Nanobody mutants against the bacterial disulfide bond reductase DsbH

The surface of DsbH covered by the nanobody consisted mainly of one face of a helix and the edge of a neighbouring strand. The effects reported here were those expected from predicted structures; neither structures nor outcomes were measured, and real binding may differ.

Target sequence: MKKIVMMLFVVFGSLSMQAQNLNWHTDVKEAIAVSNKVKKPLLLFFTGSDWCGWCIRLQKEVLTTPEFAKWASENVVLVELDYPRRSNQSPEVKNQNNELQQAFGIQGFPTVYFASAESIGGRINFKGLGSTGYVAGGPAPWLQAANSILSHK

Starting nanobody: QVQLQESGGGLVQAGGSLRLSCAASGSTFSRLSFGWYRQAPGKEREFVATINWGGSTNYADSVKGRFTISRDNAKNTVYLQMNSLKPEDTAVYYCAVISISRGGTITIERYWGQGTQVTVSS

Structure prediction before any mutation:
């Protein structure tokens, strides 16, 4: 007499939370191509990495946190637009960043600008979704501001 | 669709001044953002100054305090006033459209002028 034991295989898929280093693009055309492929808006981070105190605070308190990393991987394509005073930058990046600062009318740092973009025959069209700066209280209140911008557009 | 024509280049003694002009046609001038760029022989083209549709300006560190970009929307013209010129300012200077602002849309579309030579002698 063999009793057939029905084994219930519960397949636990590994939910691996990978700690990921965020991919901050420095080439905006590359970022636009990724943004269109994955259908996520751009996060344009206008920053002075080696002189801007509020930019350094935002980076430390929000942009390097696990909460931001998870949110960013799900919601945006990241672009760093840096304006350093004490380090070298290629002429291509320097020119790109200056032109984007002027095109978006950026007058202060930090500015985090959300946009969608399309590229047609070398022509780039940005549609601005909104912007935010430094927000105190760590990632939660900053992400609330960011999500408010993204939900309205 | 945008056409740009530079003028006002020439030979000038070190410490002197020149004013470059860039006449624009073929689009609504007040929506355009412009830049001046320069290229010395054997070097890459580099940023000099920009002015956006709202009149905000930026300058390369090498020209801050010496050069002034301005615009006259009535004349459809952008200017570069160059003071305290140095031999290292010797280059072909190019005017460019760098972007177009149409309400909530910003278009990055580059149009170049043909350039004007600036030569600064010591």
């Amino acid at each position: 007499m063999k009793k057939i034991v029905m084994m219930l295989f519960v397949v636990f898929g590994s939910l691996s939370m990978q700690a990921q280093n965020l991919n901050w693009h420095t080439d905006v055309k590359e970022a636009i191509a990724v943004s269109n492929k994955v259908k996520k808006p751009l996060l344009l981070f206008f920053t002075g990495s080696d002189w801007c105190g509020w930019c350094i605070r935002l980076q430390k308190e929000v942009l390097t946190t696990p909460e931001f990393a998870k949110w960013a991987s799900e919601n945006v394509v990241l672009v760093e637009l840096d304006y350093p005073r004490r380090s070298n930058q290629s002429p291509e990046v320097k020119n790109q960043n200056n032109e984007l600062q002027q095109a978006f009318g950026i007058q202060g740092f930090p500015t985090v600008y959300f946009a969608s973009a399309e590229s047609i025959g070398g022509r780039i069209n940005f549609k601005g979704l909104g912007s935010t700066g430094y927000v105190a209280g760590g990632p939660a209140p900053w992400l609330q501001a960011a999500n408010s911008i993204l939900s309205h557009k | 669709q945008v056409q740009l024509q530079e003028s006002g280049g020439g030979l000038v003694q070190a410490g002197g001044s020149l004013r470059l002009s860039c006449a624009a046609s073929g689009s609504t001038f007040s929506r355009l953002s412009f830049g001046w760029y320069r290229q010395a022989p054997g070097k890459e083209r580099e940023f000099v100054a920009t002015i956006n549709w709202g009149g905000s300006t930026n300058y390369a560190d090498s020209v801050k305090g010496r050069f002034t970009i301005s615009r006259d929307n009535a004349k459809n013209t952008v200017y570069l006033q160059m003071n305290s010129l140095k031999p290292e300012d010797t280059a072909v200077y190019y005017c460019a459209v760098i972007s177009i602002s149409r309400g909530g849309t910003i278009t990055i579309e580059r149009y170049w002028g043909q350039g004007t030579q600036v030569t600064v002698s010591s």

On the helix, target Glu99 met binder Tyr37 and Arg110, target Gln102 formed hydrogen bonds with the CDR2 loop, and target Ala103 and Phe104 lay against the CDR3 loop. CDR3 also paired with the strand through backbone hydrogen bonds to target Ile124, Phe126 and Gly128, while binder Glu109 formed a salt bridge with target Arg123. Each mutation was made in the current lead, meaning the best nanobody up to that point.

Mutant 1. Thr50Ser removed a methyl group from a CDR2 residue that hydrogen-bonded to target Gln102 and rested against it. Our calculations indicated that the mutation disfavored complex formation, and the starting design remained the current lead. Ser50 still touched the glutamine but lost the hydrogen bond. The methyl group of threonine may have helped hold the hydroxyl in a bonding orientation.

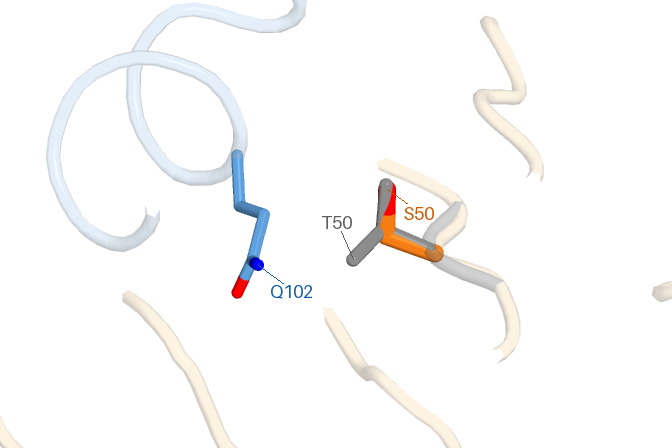
Thr50Ser beside target Gln102, with the old binder laid onto the new pose, the old side chain in gray, the new one in orange and the target in blue. Here and below, any dashes link polar atoms that lie close in one sampled model; some don't hold up in repeat predictions, and the text doesn't count them.

Mutant 2. Ser101Arg put a long, positively charged side chain at a CDR3 position that had no consistent contact with the target. The predicted effect on binding was an improvement, and the mutation was carried forward. Arg101 found no steady partner either, but the nanobody shifted. Binder Ile100 now lay against target Gln102 and Ala103, and binder Ile106 against target Phe126, while binder Thr50 and Ser99 lost packing and Gly104 lost its backbone bond. These exchanges did not clearly explain the gain.

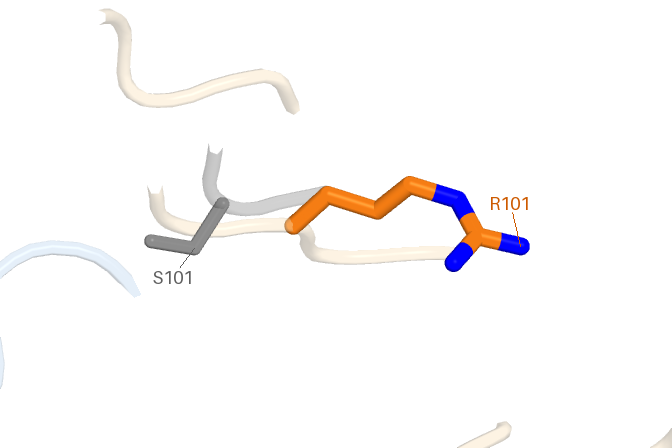
Ser101Arg, with no target residue near enough to be drawn.

Mutant 3. Ile108Met changed a CDR3 residue that, in the current lead, touched target Ala103 and shared a backbone hydrogen bond with target Ile124. Following the mutation, the target was expected to be bound better, and this mutant became the current lead. Met108 kept both interactions and added packing against target Glu99, Leu100, Ile124 and Phe126. The pose shifted, trading the contacts of binder Ile100 for hydrogen bonds from binder Tyr37, Thr50 and Asn52 to the helix. The longer side chain probably filled more of the space between helix and strand.

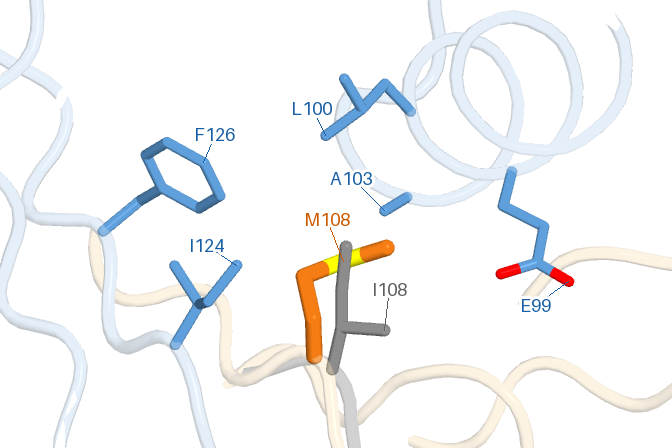
Ile108Met among target Glu99, Leu100, Ala103, Ile124 and Phe126.

Mutant 4. Ile106Asp introduced a negative charge in CDR3, where isoleucine had covered target Ala103 and Phe104 and paired with the backbone of target Phe126. The calculations indicated that this strongly disfavored complex formation, and it was discarded. The nanobody could not be placed reliably, so no new contacts could be assigned. Burying a carboxylate against a nonpolar patch would likely carry a high cost in lost hydration.

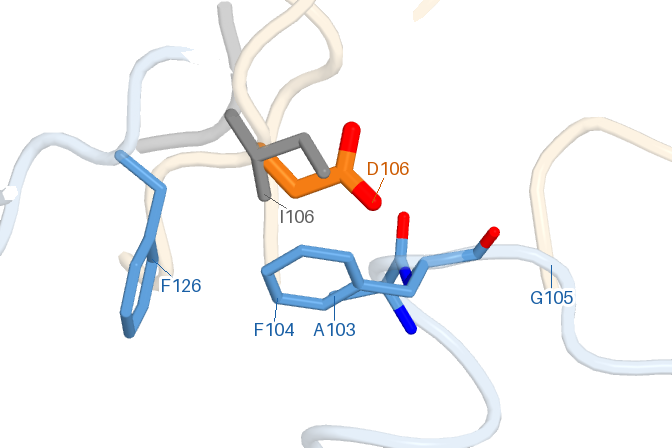
Ile106Asp laid onto the earlier design's pose, with target Ala103, Phe104, Gly105 and Phe126.

Mutant 5. Asn52Asp altered a CDR2 residue that lay against target Gln102 and hydrogen-bonded to its backbone. The computed effect, judged against the current lead, was a large reduction in binding, so asparagine stayed. Asp52 kept the packing without the bond. Binder Ile51 gained a hydrogen bond to the helix, but binder Ser56 lost one, as did Arg101, which had reached the backbone of target Ala103 in the current lead. Asparagine probably served as a donor to a backbone carbonyl, a role that a carboxylate cannot fill.

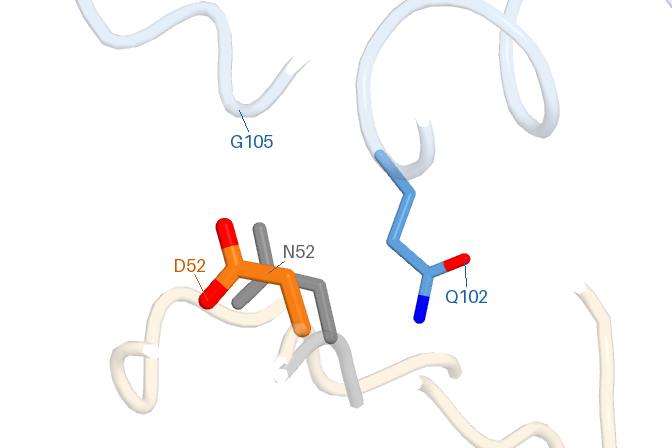
Asn52Asp beside target Gln102 and Gly105.

Mutant 6. Ile106Leu moved the branch point of the side chain resting on target Ala103 and Phe104. The target was predicted to be bound less well than by the current lead, and the mutation was dropped. Leu106 kept the old contacts and added packing against target Phe126. However, binder Gly104 lost its backbone bond to target Gly128, and binder Glu44 approached the similarly charged target Glu92. Leucine's shape may have seated the loop less comfortably despite its similar hydrophobicity.

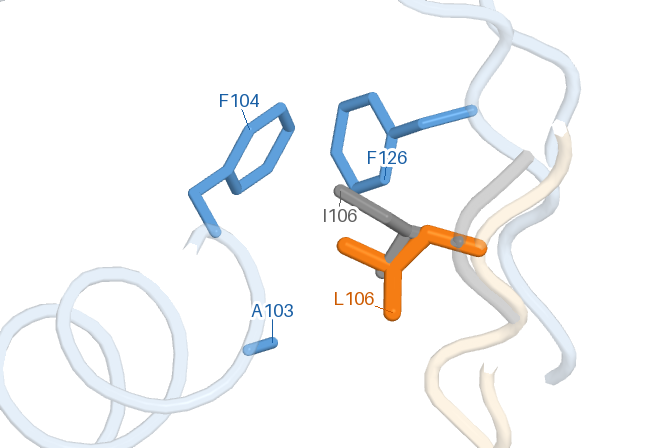
Ile106Leu with target Ala103, Phe104 and Phe126.

Mutant 7. Arg110Glu reversed the charge of the CDR3 residue that formed a salt bridge with target Glu99. In our calculations this disfavored complex formation, and arginine was retained. The nanobody moved, and Glu110 paired instead with target Lys29 and the backbone of target Gly122. Binder Phe47 and Thr50 found contacts nearer the start of the helix, while hydrogen bonds to target Glu99 and Gln102 were lost. The new salt bridge apparently did not repay the loss of the original arrangement.

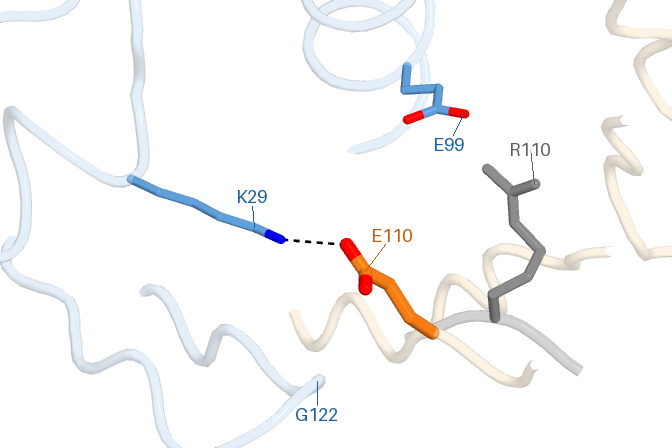
Arg110Glu with target Lys29, Glu99 and Gly122.

Mutant 8. Gly104Pro placed a rigid ring in CDR3, where glycine had shared a backbone hydrogen bond with target Gly128. The modelled effect on binding was roughly neutral, and the current lead was kept. Pro104 made no lasting contact with the target. In a shifted pose, binder Phe47 met target Pro91 and Asn95, and binder Thr50 bonded to the latter, while bonds to target Glu99 and Gln102 were lost. The gains and losses may have balanced.

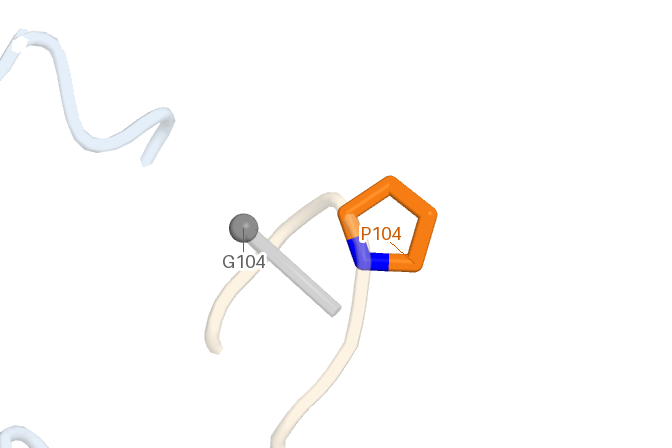
Gly104Pro, with no target residue close enough to appear.

Mutant 9. Met108Leu put a shorter, branched side chain where methionine had touched target Glu99, Leu100, Ala103, Ile124 and Phe126. Following this mutation, weaker binding was expected than with the current lead, and it was not kept. Leu108 held on to the strand residues but no longer reached the helix, and binder Arg101 lost its hydrogen bond. This suggested that the position needed reach as well as hydrophobicity.

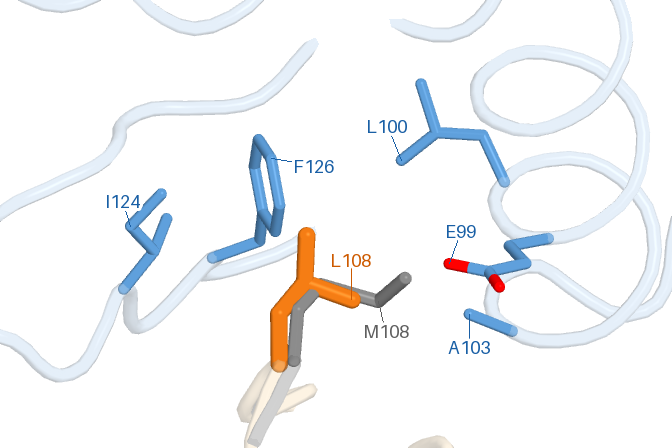
Met108Leu among target Glu99, Leu100, Ala103, Ile124 and Phe126.

Mutant 10. Arg101Tyr replaced the arginine that hydrogen-bonded to the backbone of target Ala103. Our calculations indicated that complex formation was disfavored, so the current lead stood. Tyr101 had no persistent contact with the target, and the other contacts were unchanged. A flexible arginine may have reached the end of the helix more easily than a stiff aromatic side chain, although its earlier advantage over serine had appeared without that bond.

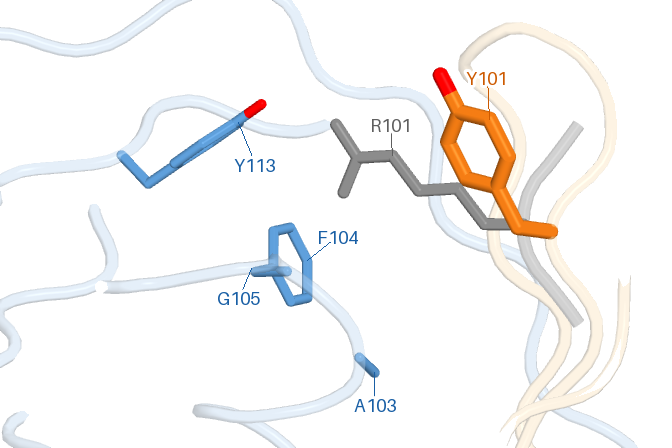
Arg101Tyr with target Ala103, Phe104, Gly105 and Tyr113.

Mutant 11. Met108Trp placed a large aromatic side chain where methionine had spanned the target's helix and strand. The predicted effect on binding was an improvement, and this mutant became the current lead. Trp108 lay against target Val28, Lys29, Gln96, Leu100, Ile124 and Phe126, kept the backbone pairing and added a hydrogen bond to target Glu99. Binder Arg110 also settled against that glutamate, although binder Arg101 and Gly104 lost their hydrogen bonds. The indole probably suited the site by filling a largely nonpolar hollow while offering its NH to the acid at the rim.

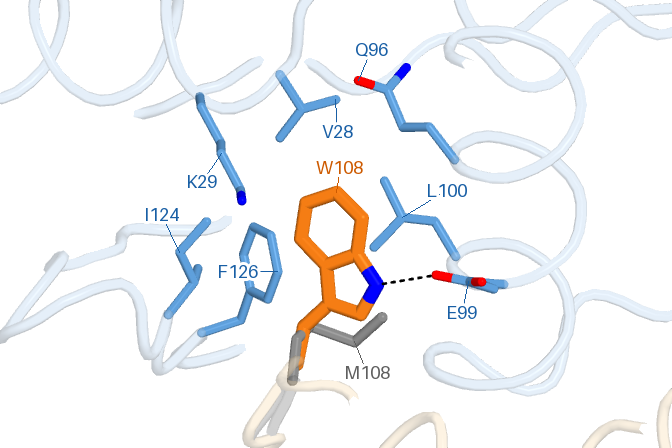
Met108Trp among target Val28, Lys29, Gln96, Glu99, Leu100, Ile124 and Phe126.

Mutant 12. Ile98Leu reshaped a CDR3 side chain that rested against target Glu99. The target was expected to be bound less well than by the current lead, and isoleucine was retained. Leu98 touched the same glutamate, and binder Gly104 regained its backbone bond to target Gly128. The contacts did not account for the decline.

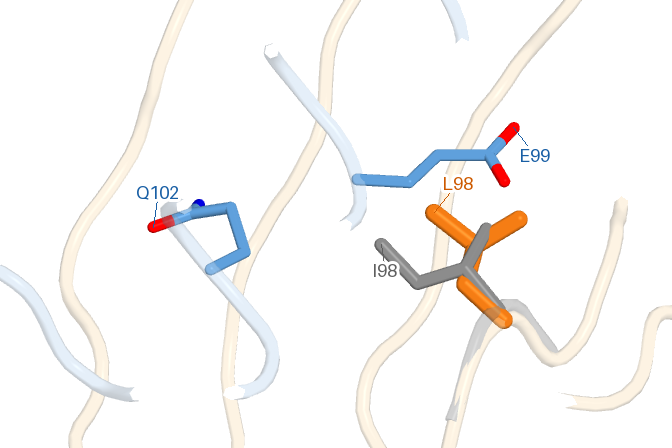
Ile98Leu beside target Glu99 and Gln102.

Mutant 13. Ser99Ile enlarged a small CDR3 residue that sat against target Ala103. The calculations indicated that this strongly disfavored complex formation, and it was discarded. Ile99 had no stable contact, and the nanobody shifted. Binder Phe47 moved from target Asn98 to Pro91 and Asn95, binder Ile100 met target Gln102, and binder Tyr37 and Thr50 lost hydrogen bonds to the helix. There was probably too little room for a branched side chain in the previous pose.

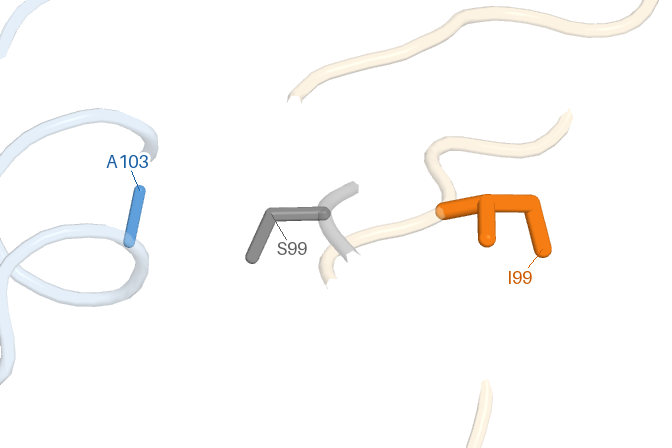
Ser99Ile beside target Ala103.

Mutant 14. Trp108His substituted a smaller, more polar ring for the indole that filled the hollow and bonded to target Glu99. Judged against the current lead, the computed effect was a reduction in binding, so tryptophan stayed. His108 preserved the hydrogen bonds to target Glu99 and Ile124 but packed only against target Leu100. Binder Tyr37 and Glu44 picked up contacts along the helix. The comparison suggested that tryptophan's broad nonpolar surface mattered beyond its hydrogen bond.

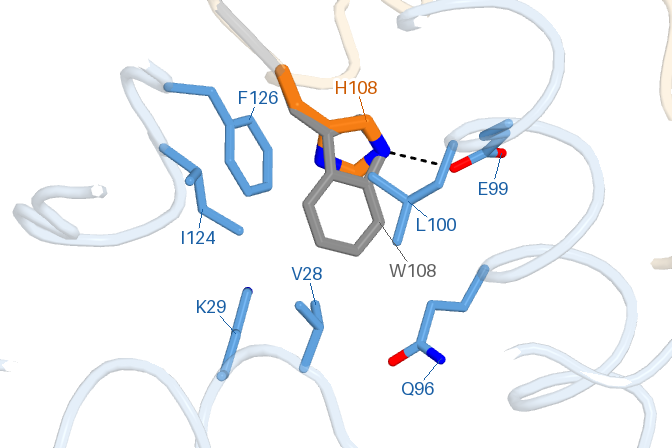
Trp108His among target Val28, Lys29, Gln96, Glu99, Leu100, Ile124 and Phe126.

Mutant 15. Asn52Asp was tried with binder Trp108 now present, again replacing the amide that bonded to the backbone of target Gln102. The target was predicted to be bound far less well than by the current lead, and the mutation was dropped. Asp52 still touched the glutamine and bonded to it through its own backbone, but the bond to the target's backbone disappeared, as did the backbone bonds from binder Thr50 and Ser56. Removing the amide seemed to unsettle the surrounding CDR2 network.

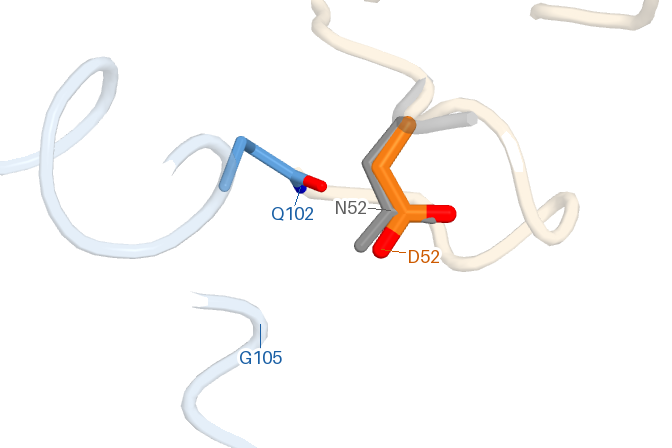
Asn52Asp in the Trp108 nanobody, beside target Gln102 and Gly105.

Mutant 16. Ile106Ser put a small polar residue where isoleucine had covered target Ala103 and Phe104. Our calculations indicated that this disfavored complex formation, and it was not carried forward. Ser106 kept the backbone pairing with target Phe126 and hydrogen-bonded to the backbone of target Ala103, but gave up the nonpolar packing. Binder Trp53, Ile98 and Thr105 gained contacts, while binder Asn52 lost its hydrogen bond. The new interactions apparently could not replace isoleucine's fit to the patch.

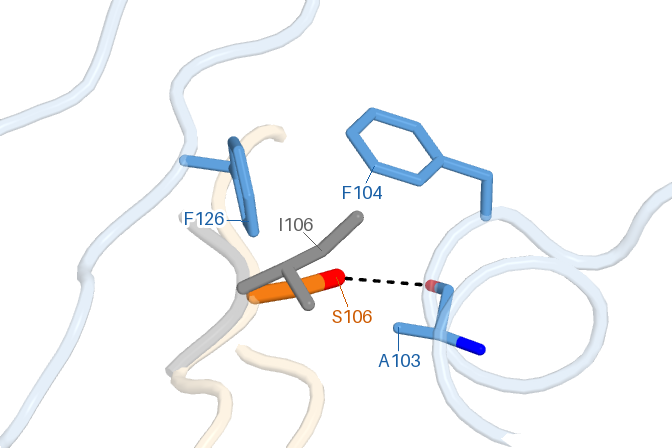
Ile106Ser with target Ala103, Phe104 and Phe126.

Mutant 17. Asn52Ser exchanged the amide bonded to the backbone of target Gln102 for a shorter, hydroxyl-bearing side chain. The predicted effect on binding was a large reduction, and the current lead was unchanged. Like aspartate, Ser52 touched the glutamine and bonded through its own backbone, while binder Thr50 and Ser56 lost their backbone bonds to it. Hydrogen bonds gained elsewhere, to target Gln107 and Gly128, did not compensate. Since serine is uncharged, the shared problem was probably the loss of asparagine's reach and donor geometry.

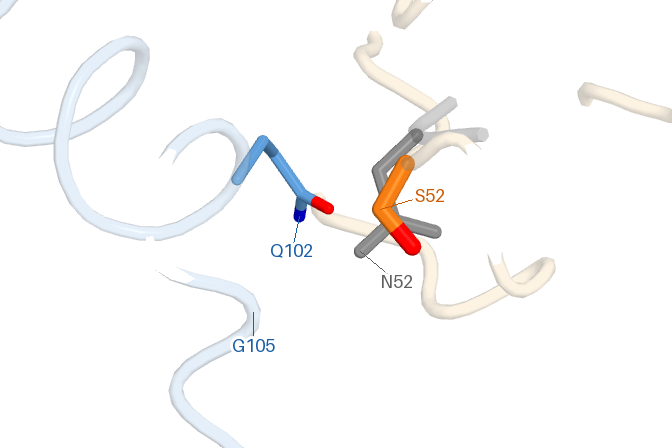
Asn52Ser beside target Gln102 and Gly105.

The best design overall was mutant 11, which differed from the start by Ser101Arg and Ile108Trp, the latter reached by way of methionine. It was predicted to bind far better than the starting nanobody, and its interface was modelled with confidence.

Final nanobody: QVQLQESGGGLVQAGGSLRLSCAASGSTFSRLSFGWYRQAPGKEREFVATINWGGSTNYADSVKGRFTISRDNAKNTVYLQMNSLKPEDTAVYYCAVISIRRGGTITWERYWGQGTQVTVSS

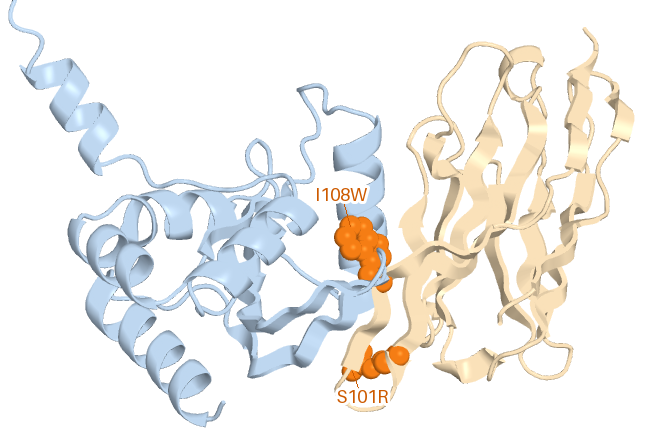
The whole final complex, with the target in pale blue, the binder in pale orange and binder Arg101 and Trp108 as orange spheres.

The predictions favored a binder that paired CDR3 with the target's strand while gripping the adjacent helix. Binder position 108 did best with tryptophan, which was large enough to span both and could donate a hydrogen bond to target Glu99. Binder Tyr37 and a positive Arg110 also engaged that glutamate, and binder Glu109 paired with target Arg123, although Tyr37 and Glu109 were never varied. Isoleucine at binder position 106 suited the nonpolar patch at target Ala103 and Phe104, and target Gln102 was best served by binder Thr50 and especially the amide of Asn52. Elsewhere in the binder, the predictions preferred isoleucine at 98, a small serine at 99 and arginine at 101, though that arginine had no steady contact in the final model. They weighed against smaller side chains at 108, leucine or serine at 106 and charge reversal at 110, and most heavily against an acid at 106, bulk at 99 and loss of the amide at 52.